Designing a small helical binder for a DUF2225 protein

One arginine of the target meets the starting binder in two ways at once: an aromatic ring lies against it, and an aspartate pairs with its charge. It belongs to a largely helical site on a DUF2225 domain-containing protein from Bacillota. Every structure and outcome here is computed, not measured in a laboratory.

The target sequence is: MDFLYDNSMGCLFCIKTFKTKKPRLSRLPVRARDTDFYLRYEYVNPYVYEAVVCPHCAMAFTDKFAPLSDRSRAILQDSYIKQAQQEDFSGPRSLEQGIRSLKLALICASLISESPPVFTGLCMRIAWLNRELGNQAEELQFLKRAYDAYAYIYSEVRFDEFKISESNLLHMLAELSCRLNEPDRARKWFGSLFMLNDQDYRFLNEARDRWLDYKETLKK

The starting binder, 92 residues long, is: KKKKLSKKELWKKVDKVLAAAKKDKKKIKKKIKKAKKKGGDDSEEIKELKEELKDGKPAFLAALLNIYGAFFGKNDVDAKIELVFAVIDIFS

In silico complex, binder last:
């Protein structure tokens, strides 16, 4: 059974077309969901393919990237493109190649001032692939960067502008506080989450169960 | 003809760029505080200053990556990520 296919797409920087592997998500059963919403697929890990790398100019990006402004093109040209070495990401990828492609996309996103949700999404993917590798130090590093970006989104009251619900944002802040072993932060975010109006009962029960489970891990 | 910087000279240039970023951030935040006292949290001046703060991060990262490219191999993505995080930490 073929779980990957070749997809033709255009580069955001150089406009040239190239082929890249894409997962056939309809053929990939979900076995589990981690408490931070990492989906564990059978056969192929689709997060490995989310960042694409242009074989012509080396720009790395995802489908969440906005079109480049003139300013962003100039910065990217002068500080990334002219120094880039072409690398082959056209075939099936290892977890390490997936992480590398996402890190390249994170560098490009930072140079072009991509939105906080794009930045947080890249950090989360890098953390999840490191969880698969058992690389806990790097996982926690990128979970912390995702936490900081989610906290920034929340403090600016821009979550509807960035197409993220307040309940999901609070849940992520609470969950990441647990994973980063910040119990005072976790208490604050779960408290805020439980005070929201008009929430799904099942969603609230999951959050309450998670908070109780985390509190149990704090006891000897 | 192509001069390679020593490791010490490289970090000296990096520190200089990071110090300039800290100074620039501090200056802008000071202006924001003054503007809040004058016109409240939603003034046009505060919006312009927040845009100036946002636009500074890519410029400093670009400078650091150009310094890095003069020295290191093209495949050290983790060193480049460290530069990304160094700029973020200054502006946080």
């Amino acid at each position: 059974m073929d779980f990957l296919y070749d997809n033709s797409m255009g580069c955001l920087f150089c406009i040239k077309t190239f082929k890249t592997k894409k997962p056939r998500l309809s053929r990939l059963p979900v076995r589990a969901r981690d408490t931070d919403f990492y989906l564990r697929y059978e056969y192929v890990n689709p997060y490995v393919y989310e960042a694409v790398v242009c074989p012509h100019c080396a720009m790395a990006f995802t489908d969440k990237f906005a079109p480049l402004s003139d300013r962003s093109r100039a910065i990217l040209q002068d500080s990334y493109i002219k120094q880039a070495q072409q690398e082959d990401f056209s075939g099936p990828r290892s977890l390490e190649q997936g992480i590398r492609s996402l890190k390249l996309a994170l560098i490009c996103a930072s140079l072009i001032s991509e939105s906080p949700p794009v930045f947080t999404g890249l950090c989360m993917r890098i953390a999840w692939l490191n969880r698969e590798l058992g690389n806990q130090a790097e996982e926690l590093q990128f979970l912390k960067r995702a936490y900081d970006a989610y906290a920034y989104i929340y403090s600016e009251v821009r979550f509807d502008e960035f197409k993220i619900s307040e309940s999901n944002l609070l849940h992520m802040l609470a969950e990441l506080s647990c994973r980063l072993n910040e119990p005072d932060r976790a208490r604050k975010w779960f408290g805020s989450l439980f005070m929201l109006n008009d929430q799904d009962y099942r969603f609230l029960n999951e959050a309450r169960d998670r908070w109780l489970d985390y509190k149990e891990t704090l006891k000897k | 003809k192509k001069k390679k910087l020593s490791k010490k000279e490289l970090w000296k240039k990096v520190d200089k760029v990071l110090a300039a970023a800290k100074k620039d951030k501090k200056k802008i935040k000071k202006k924001i505080k003054k503007a809040k006292k004058k016109g409240g949290d939603d003034s046009e001046e505060i919006k312009e200053l927040k845009e100036e703060l946002k636009d500074g991060k890519p410029a400093f990262l670009a400078a650091l990556l150009n310094i890095y490219g003069a020295f290191f191999g093209k495949n050290d993505v983790d060193a480049k990520i460290e530069l990304v995080f160094a700029v973020i930490d200054i502006f946080s």

The binder touches the site with its second helix, its third helix and the loop between them. Each variant is built on the baseline, the best design so far, and compared with it. Target residues are labelled as such, and all others are the binder's.

We begin with Asn75→His and Phe85→Tyr. Asn75, in the loop, makes a backbone hydrogen bond with target Arg100, while Phe85, in the third helix, lies against target Leu106, Gln141, Phe142 and Arg145. The predicted outcome is a complex of about the same stability, so the baseline stays. His75 keeps the bond and adds one to target Gln85, while Tyr85 retains only target Phe142 and Arg145. Gain and loss may cancel.

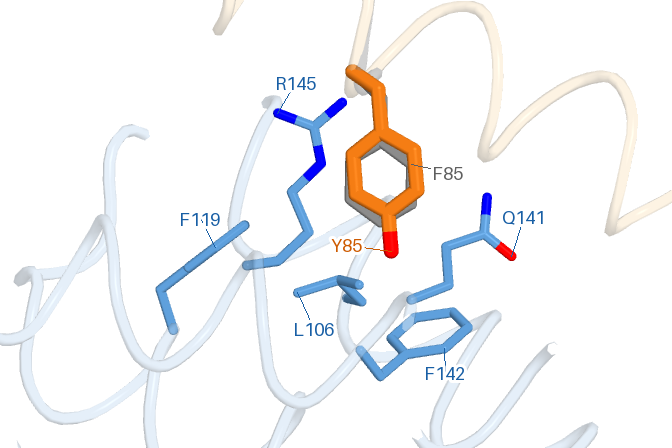
Phe85→Tyr near target Leu106, Phe142 and Arg145, with the old side chain gray, the new one orange and target residues blue. In every panel, a dashed line is a polar contact in that particular model; the discussion ignores those that don't recur across predictions.

Next come Leu61→Gln, Ala62→His, Asn75→Arg and Lys80→Ala. In the second helix, Leu61 rests on target Ser110 and Leu111, and Ala62 grazes target Ile75, Ser79 and Leu111. Asn75 bonds to target Arg100, and Lys80 leans on target Ile107. What this set does is reduce predicted binding, and it is dropped. Arg75 pairs with target Glu87 but brings positive charge near target Arg100. His62 presses on target Asp78 and Ser79, while Pro58 and Val84 lose hydrophobic contacts, perhaps because the larger ring displaces the binder.

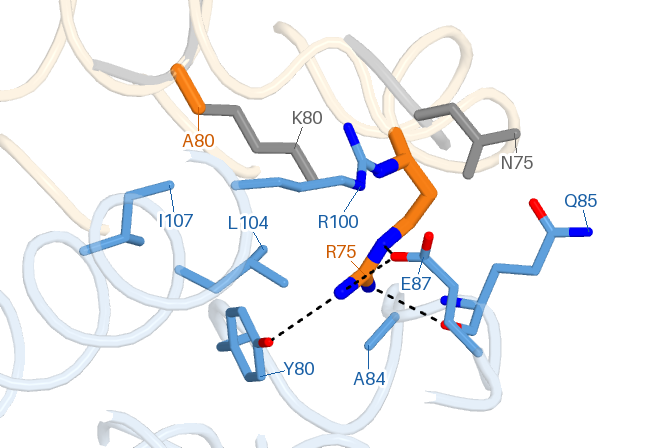
Asn75→Arg and Lys80→Ala with target Glu87, Arg100 and Ile107.

Now take Leu61→Ser and Ile81→Val. Leu61 covers target Ser110 and Leu111, and Ile81, in the third helix, sits against target Lys103, Leu106 and Ile107. Carrying both, the modelled complex appears more stable, and this variant becomes the baseline. Ser61 hardly reaches the target. Val81 trades target Leu106 for Phe142, and Glu82 gains a hydrogen bond to target Gln141. Smaller side chains may let the helices settle better, though neither mutation is tested alone.

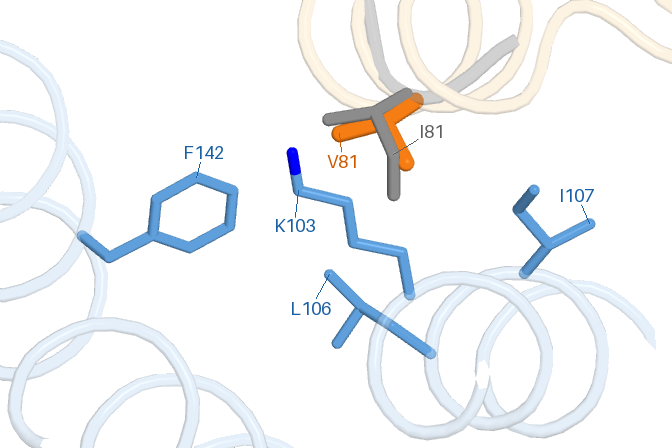
Ile81→Val among target Lys103, Leu106, Ile107 and Phe142.

The following variant combines Leu65→Gln, Asn75→Ala, Asp78→Asn and Val84→Arg. Leu65, in the second helix, rests on target Leu111 and makes a backbone hydrogen bond with target Gln83. Asn75 bonds to target Arg100, Asp78 pairs with target Lys103, and Val84 brushes target Ser110. The variant shows greatly reduced predicted binding and is discarded. Gln65 and Ala75 make only glancing contact, and Asn78 turns a salt bridge into a hydrogen bond. Arg84 bonds to the backbone of target Ser110, apparently too little to compensate.

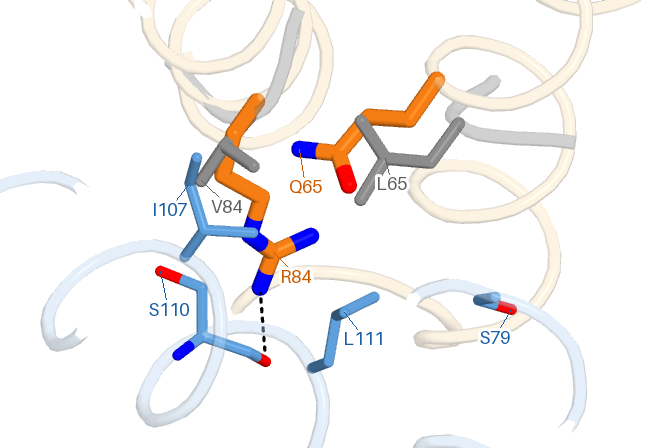
Leu65→Gln and Val84→Arg near target Ile107, Ser110 and Leu111.

Consider Leu65→Phe with Ile88→Leu. The old residues lie on target Leu111 and Phe119, respectively. This complex is predicted to bind far less tightly, so neither mutation is kept. Both contacts survive, and Phe65 adds target Ile107, although Asn66 comes off target Ser79. The contacts hardly explain so large a drop; the ring may simply be the wrong shape.

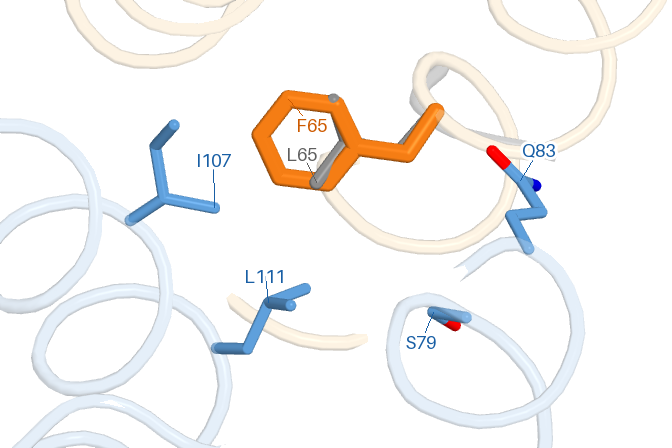
Leu65→Phe beside target Ser79, Gln83, Ile107 and Leu111.

Lys54→Ala and Ala59→Asp alter second-helix residues with no steady target contact. The predicted outcome is a destabilized complex, and the baseline stands. Asp59 forms a salt bridge with target Arg71 while Asp55 loses its own. One bridge replaces another, which leaves the decline unexplained.

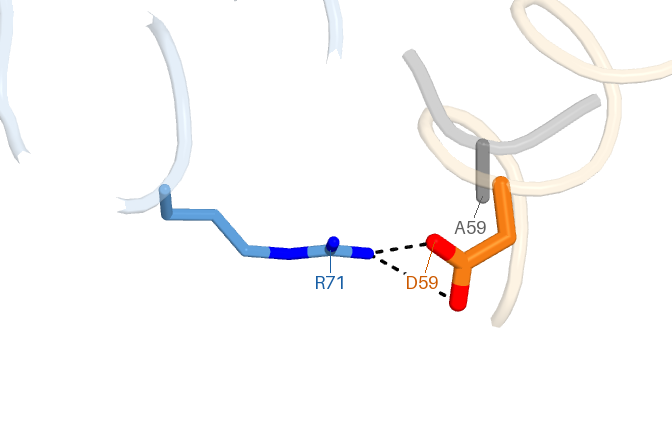
Ala59→Asp and target Arg71.

We turn to Asp55→Gly, Lys74→Ala, Val77→Leu and Phe85→Tyr. Asp55 pairs with target Arg71, and Lys74 skims target Gln85. Val77, in the third helix, nestles among target Arg100, Lys103 and Leu104, and Phe85 meets target Leu106, Phe142 and Arg145. Together they leave predicted binding about as it was, and are not adopted. Leu77 keeps valine's partners. The bridge to target Arg71 disappears, and Glu82 replaces Asp89 as partner to target Arg145, suggesting that neither original bridge is indispensable.

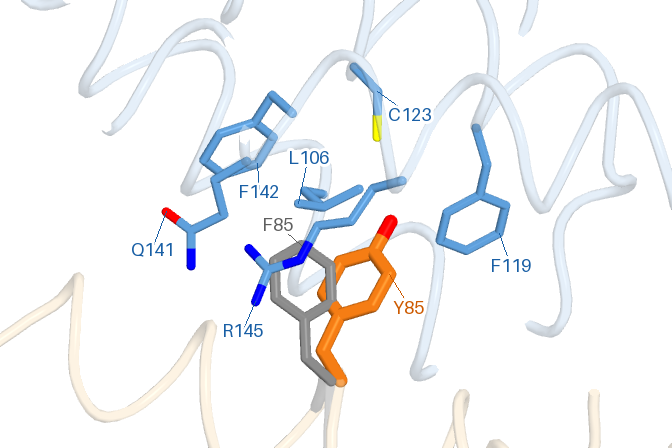
Phe85→Tyr with target Leu106, Phe142 and Arg145.

Another variant brings Ser61→Gln, Leu65→Met, Lys74→Glu and Glu82→Arg. Ser61 grazes target Leu111, Leu65 rests on it, Lys74 skims target Gln85, and Glu82 bonds to target Gln141. With these mutations the modelled complex appears much less stable, and they are set aside. Gln61 reaches target Leu111, but Met65 shifts toward target Ser79, and Arg82 finds no steady partner. Losing leucine's packing and glutamate's hydrogen bond could both contribute.

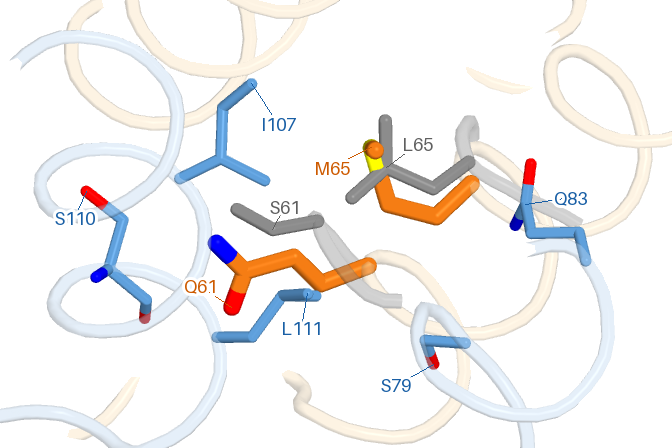
Leu65→Met and Ser61→Gln near target Ser79 and Leu111.

Next are Asn66→Asp, Asn75→Ser, Glu82→Asp and Phe85→Met. The first three hydrogen-bond to target Gln83, Arg100 and Gln141, respectively, and Phe85 lies on target Leu106, Phe142 and Arg145. This variant shows reduced predicted binding and is not retained. All three bonds go, although Asp66 finds target Ser79 and Asp82 takes target Arg145 from Asp89. Met85 misses target Phe142. These losses probably add up.

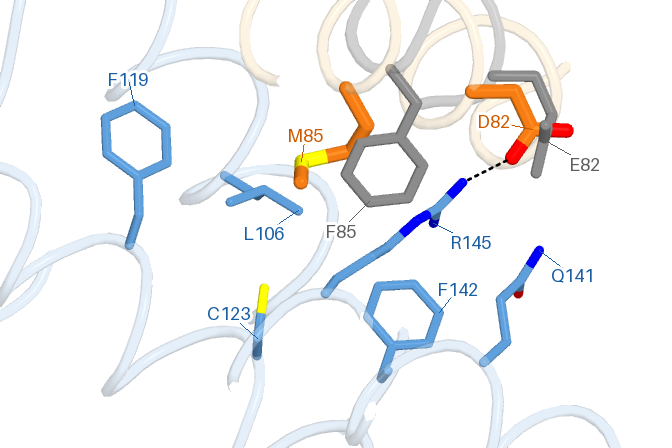
Phe85→Met and Glu82→Asp near target Leu106, Gln141, Phe142 and Arg145.

Phe85→Tyr now comes with Ile88→Met. Phe85 touches target Leu106, Phe142 and Arg145, and Ile88 touches target Phe119. The complex is expected to bind about as tightly as the baseline, which remains. Met88 still covers target Phe119, while the contact with target Phe142 and the Asp89 salt bridge lapse. This end of the helix seems to tolerate large, mostly nonpolar substitutes.

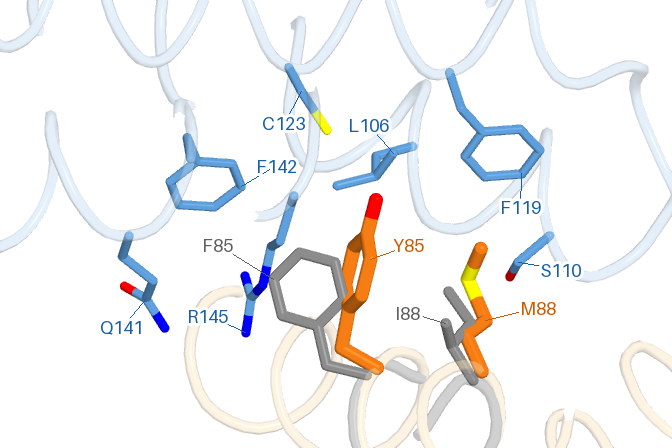
Phe85→Tyr and Ile88→Met with target Leu106, Phe119 and Arg145.

Now consider Leu65→Arg, Asn75→Ser, Val84→Thr and Phe85→Tyr. Their predecessors touch, in order, target Leu111, Arg100, Ser110 and the patch around Leu106. The predicted outcome is severe destabilization, and the variant is dropped. No reliable bound arrangement emerges, so its contacts cannot be read. Placing a charge against hydrophobic target Leu111 is a plausible cause.

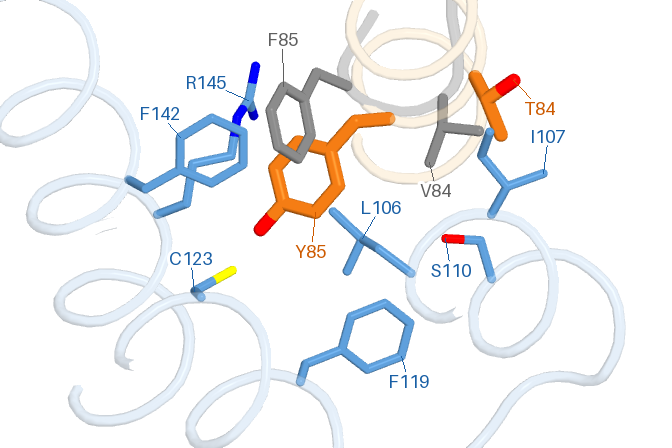
Phe85→Tyr and Val84→Thr near target Leu106, Ser110 and Phe142.

The next set is Leu10→Phe, Val14→Ile, Asp55→Glu and Pro58→Ser. The first two sit in the first helix, without steady target contact. In the second helix, Asp55 pairs with target Arg71 and Pro58 rests on target Leu111. What the set does is boost predicted binding, and all four enter the baseline. Glu55 lies against target Arg71 with a backbone hydrogen bond, and Ser58 bonds to the backbone of target Leu111. Lys50 gains a salt bridge to target Glu156, Lys54 reaches target Ser113, and Lys80 bonds to target Gln83 in place of Asn66. Removing proline may relax the helix, but the first-helix mutations could also help indirectly.

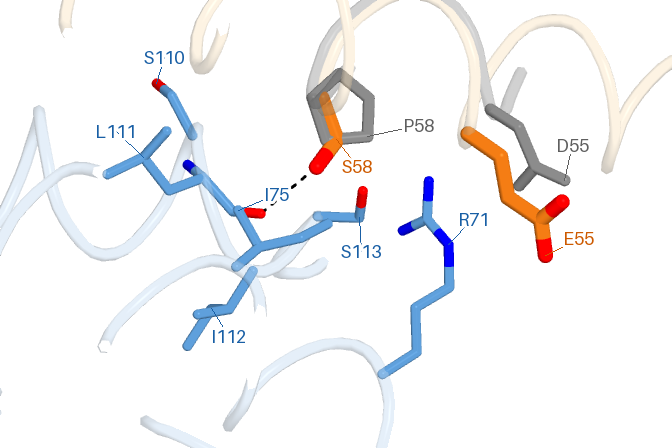
Pro58→Ser and Asp55→Glu with target Arg71, Leu111 and Ser113.

We move to Ala62→Asp, Asn75→Glu, Val77→Trp and Val84→Thr. Ala62 and Asn75 make backbone hydrogen bonds with target Ser79 and Arg100. Val77 sits among target Arg100, Lys103 and Leu104, and Val84 touches target Ser110. Carrying these, the modelled complex appears far less stable, and they are rejected. Its geometry is too uncertain to interpret, though tryptophan might overfill valine's space, and Asp62 might be repelled by target Asp78.

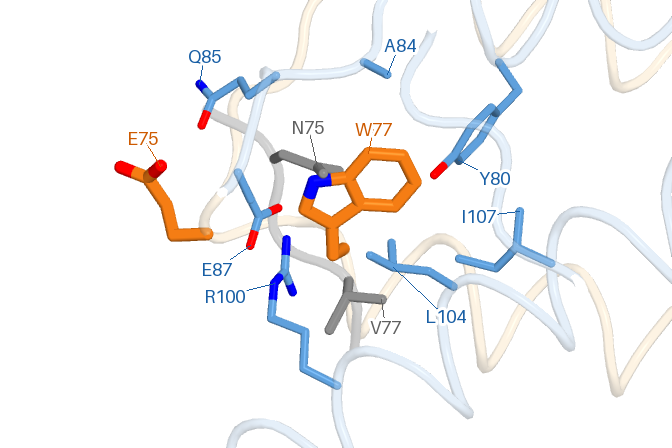
Val77→Trp and Asn75→Glu near target Glu87, Arg100 and Leu104.

Ala59→Asp is then paired with Ser92→Ala. Ala59 just brushes target Arg71, and terminal Ser92 has no steady partner. The variant shows essentially unchanged predicted binding, so the baseline holds. Asp59 again bridges to target Arg71. An exposed ion pair often earns little, since both charges must shed water to form it.

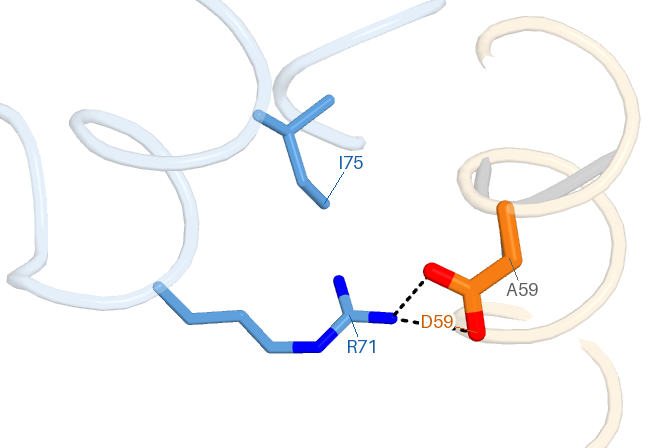
Ala59→Asp beside target Arg71 and Ile75.

Take Lys54→Ser, Ala59→Pro, Ala62→Gly and Asn75→Ser. The old residues meet, in order, target Ser113, Arg71, Ser79, and Gln85 with Arg100. The complex is predicted to bind about as tightly as before, and nothing is carried forward. Ser54 and Ser75 largely let go, Pro59 settles on target Ile75, and Gly62 keeps its backbone bond. The lost contacts may be minor, or offset by the new packing.

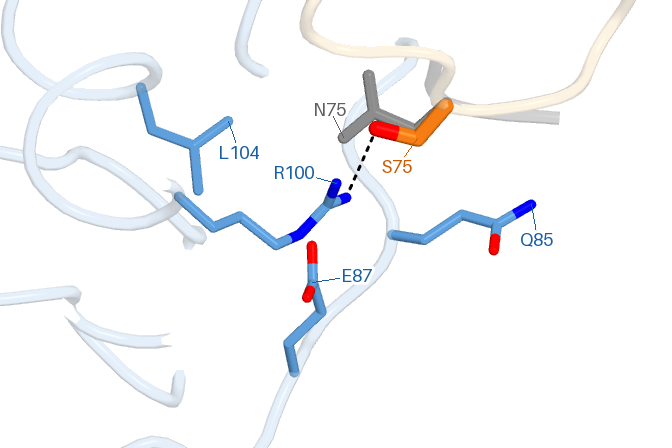
Asn75→Ser near target Gln85 and Arg100.

Next come Ser58→Asp, Leu65→Ser, Lys80→Asp and Glu82→His. Ser58 and Leu65 both engage target Leu111, Lys80 meets target Gln83 and Ile107, and Glu82 bonds to target Gln141. The predicted outcome is a strongly destabilized complex, and the baseline stays. The binder cannot be placed with confidence. Exchanging leucine for serine and adding two acids probably suits this hydrophobic patch poorly.

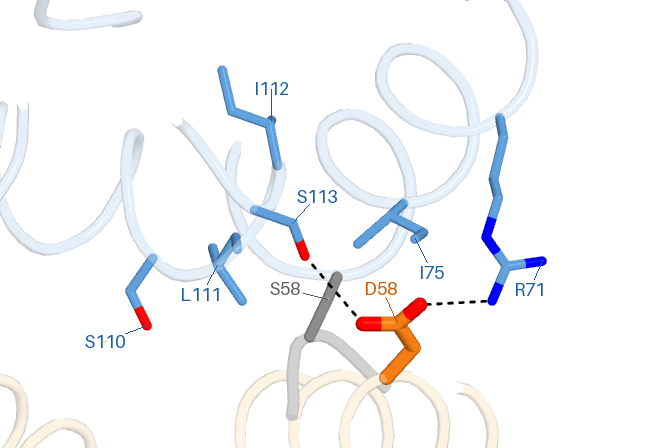
Ser58→Asp near target Ser110, Leu111 and Ser113.

Then we have Asp42→Ser, Ala62→His, Val77→Thr and Asp89→His. Asp42, in a loop, has no steady partner. Ala62 bonds to target Ser79, Val77 sits among target Arg100, Lys103 and Leu104, and Asp89 pairs with target Arg145. These mutations sharply reduce predicted binding and are discarded. His62 adds hydrogen bonds to target Asp78 and Ser79, and Thr77 bonds to target Arg100 but leaves target Leu104. His89 loses the bridge, and Phe85 slips off target Phe119. New polar bonds seem a poor exchange for hydrophobic packing.

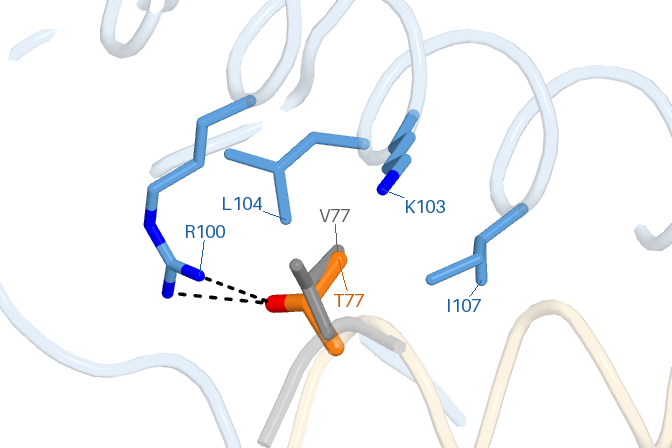
Val77→Thr among target Arg100, Lys103 and Leu104.

Consider Glu55→Tyr, Leu65→Asp, Asn66→Gln and Lys80→Glu. The old residues engage, in order, target Arg71, Leu111, Ser79, and Gln83 with Ile107. Carrying the replacements, the modelled complex appears much less stable, and none is kept. Tyr55 lies on target Arg71 and Ile75, and Gln66 bonds to the backbone of target Asp78. Asp65 abandons target Leu111, however, and both it and Glu80 lose the bonds to target Gln83, which may account for the drop.

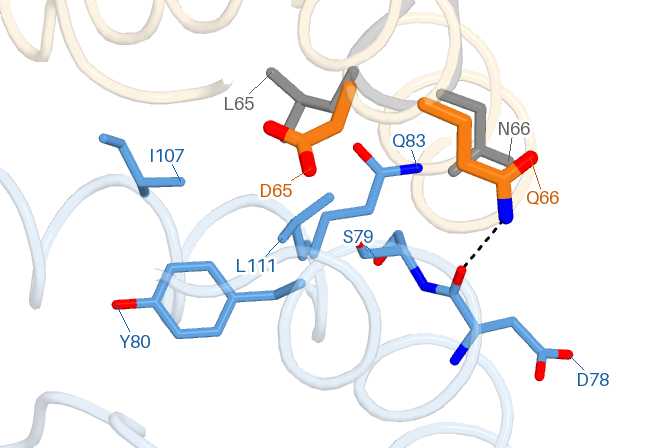
Leu65→Asp and Asn66→Gln near target Asp78, Ser79, Gln83 and Leu111.

The best design therefore carries Leu10→Phe, Val14→Ile, Asp55→Glu, Pro58→Ser, Leu61→Ser and Ile81→Val. It is predicted to bind far better than the start, with a confidently modelled interface.

Its sequence is: KKKKLSKKEFWKKIDKVLAAAKKDKKKIKKKIKKAKKKGGDDSEEIKELKEELKEGKSAFSAALLNIYGAFFGKNDVDAKVELVFAVIDIFS

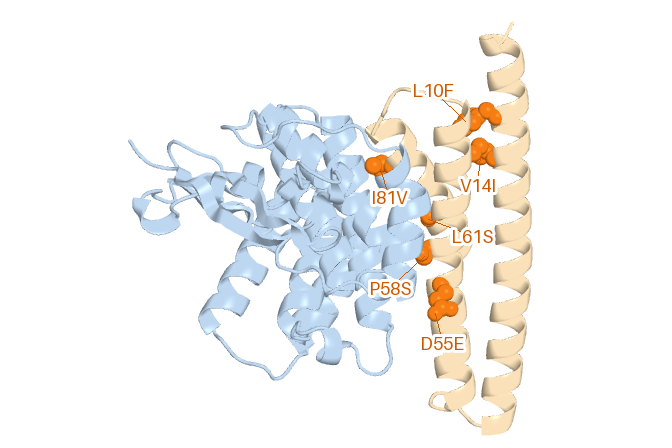
The whole final complex, with the target pale blue, the binder pale orange and side chains that differ from the start as orange spheres.

The predictions favor, above all, leucine at binder position 65, against target Leu111. Every variant replacing it fares far worse, even with phenylalanine or methionine, though each also carries other mutations. Nearby they favor small residues: serine at 58 and 61, and alanine or glycine at 62.

Along the third helix, they favor valine or leucine at 77 against target Leu104, valine at 81 against target Ile107, and valine at 84 beside target Ser110. Phenylalanine or tyrosine suits 85, by target Leu106 and Arg145, and isoleucine or methionine suits 88, on target Phe119. Around this packing, the best design pairs Lys50, Asp78 and Asp89 with target Glu156, Lys103 and Arg145, and bonds Lys80 and Glu82 to target Gln83 and Gln141. Positions 74 and 75 appear more forgiving.

The predictions argue against bulk or charge at 62, tryptophan or threonine at 77, acids at 80, and giving up hydrophobic fit for an extra hydrogen bond or salt bridge.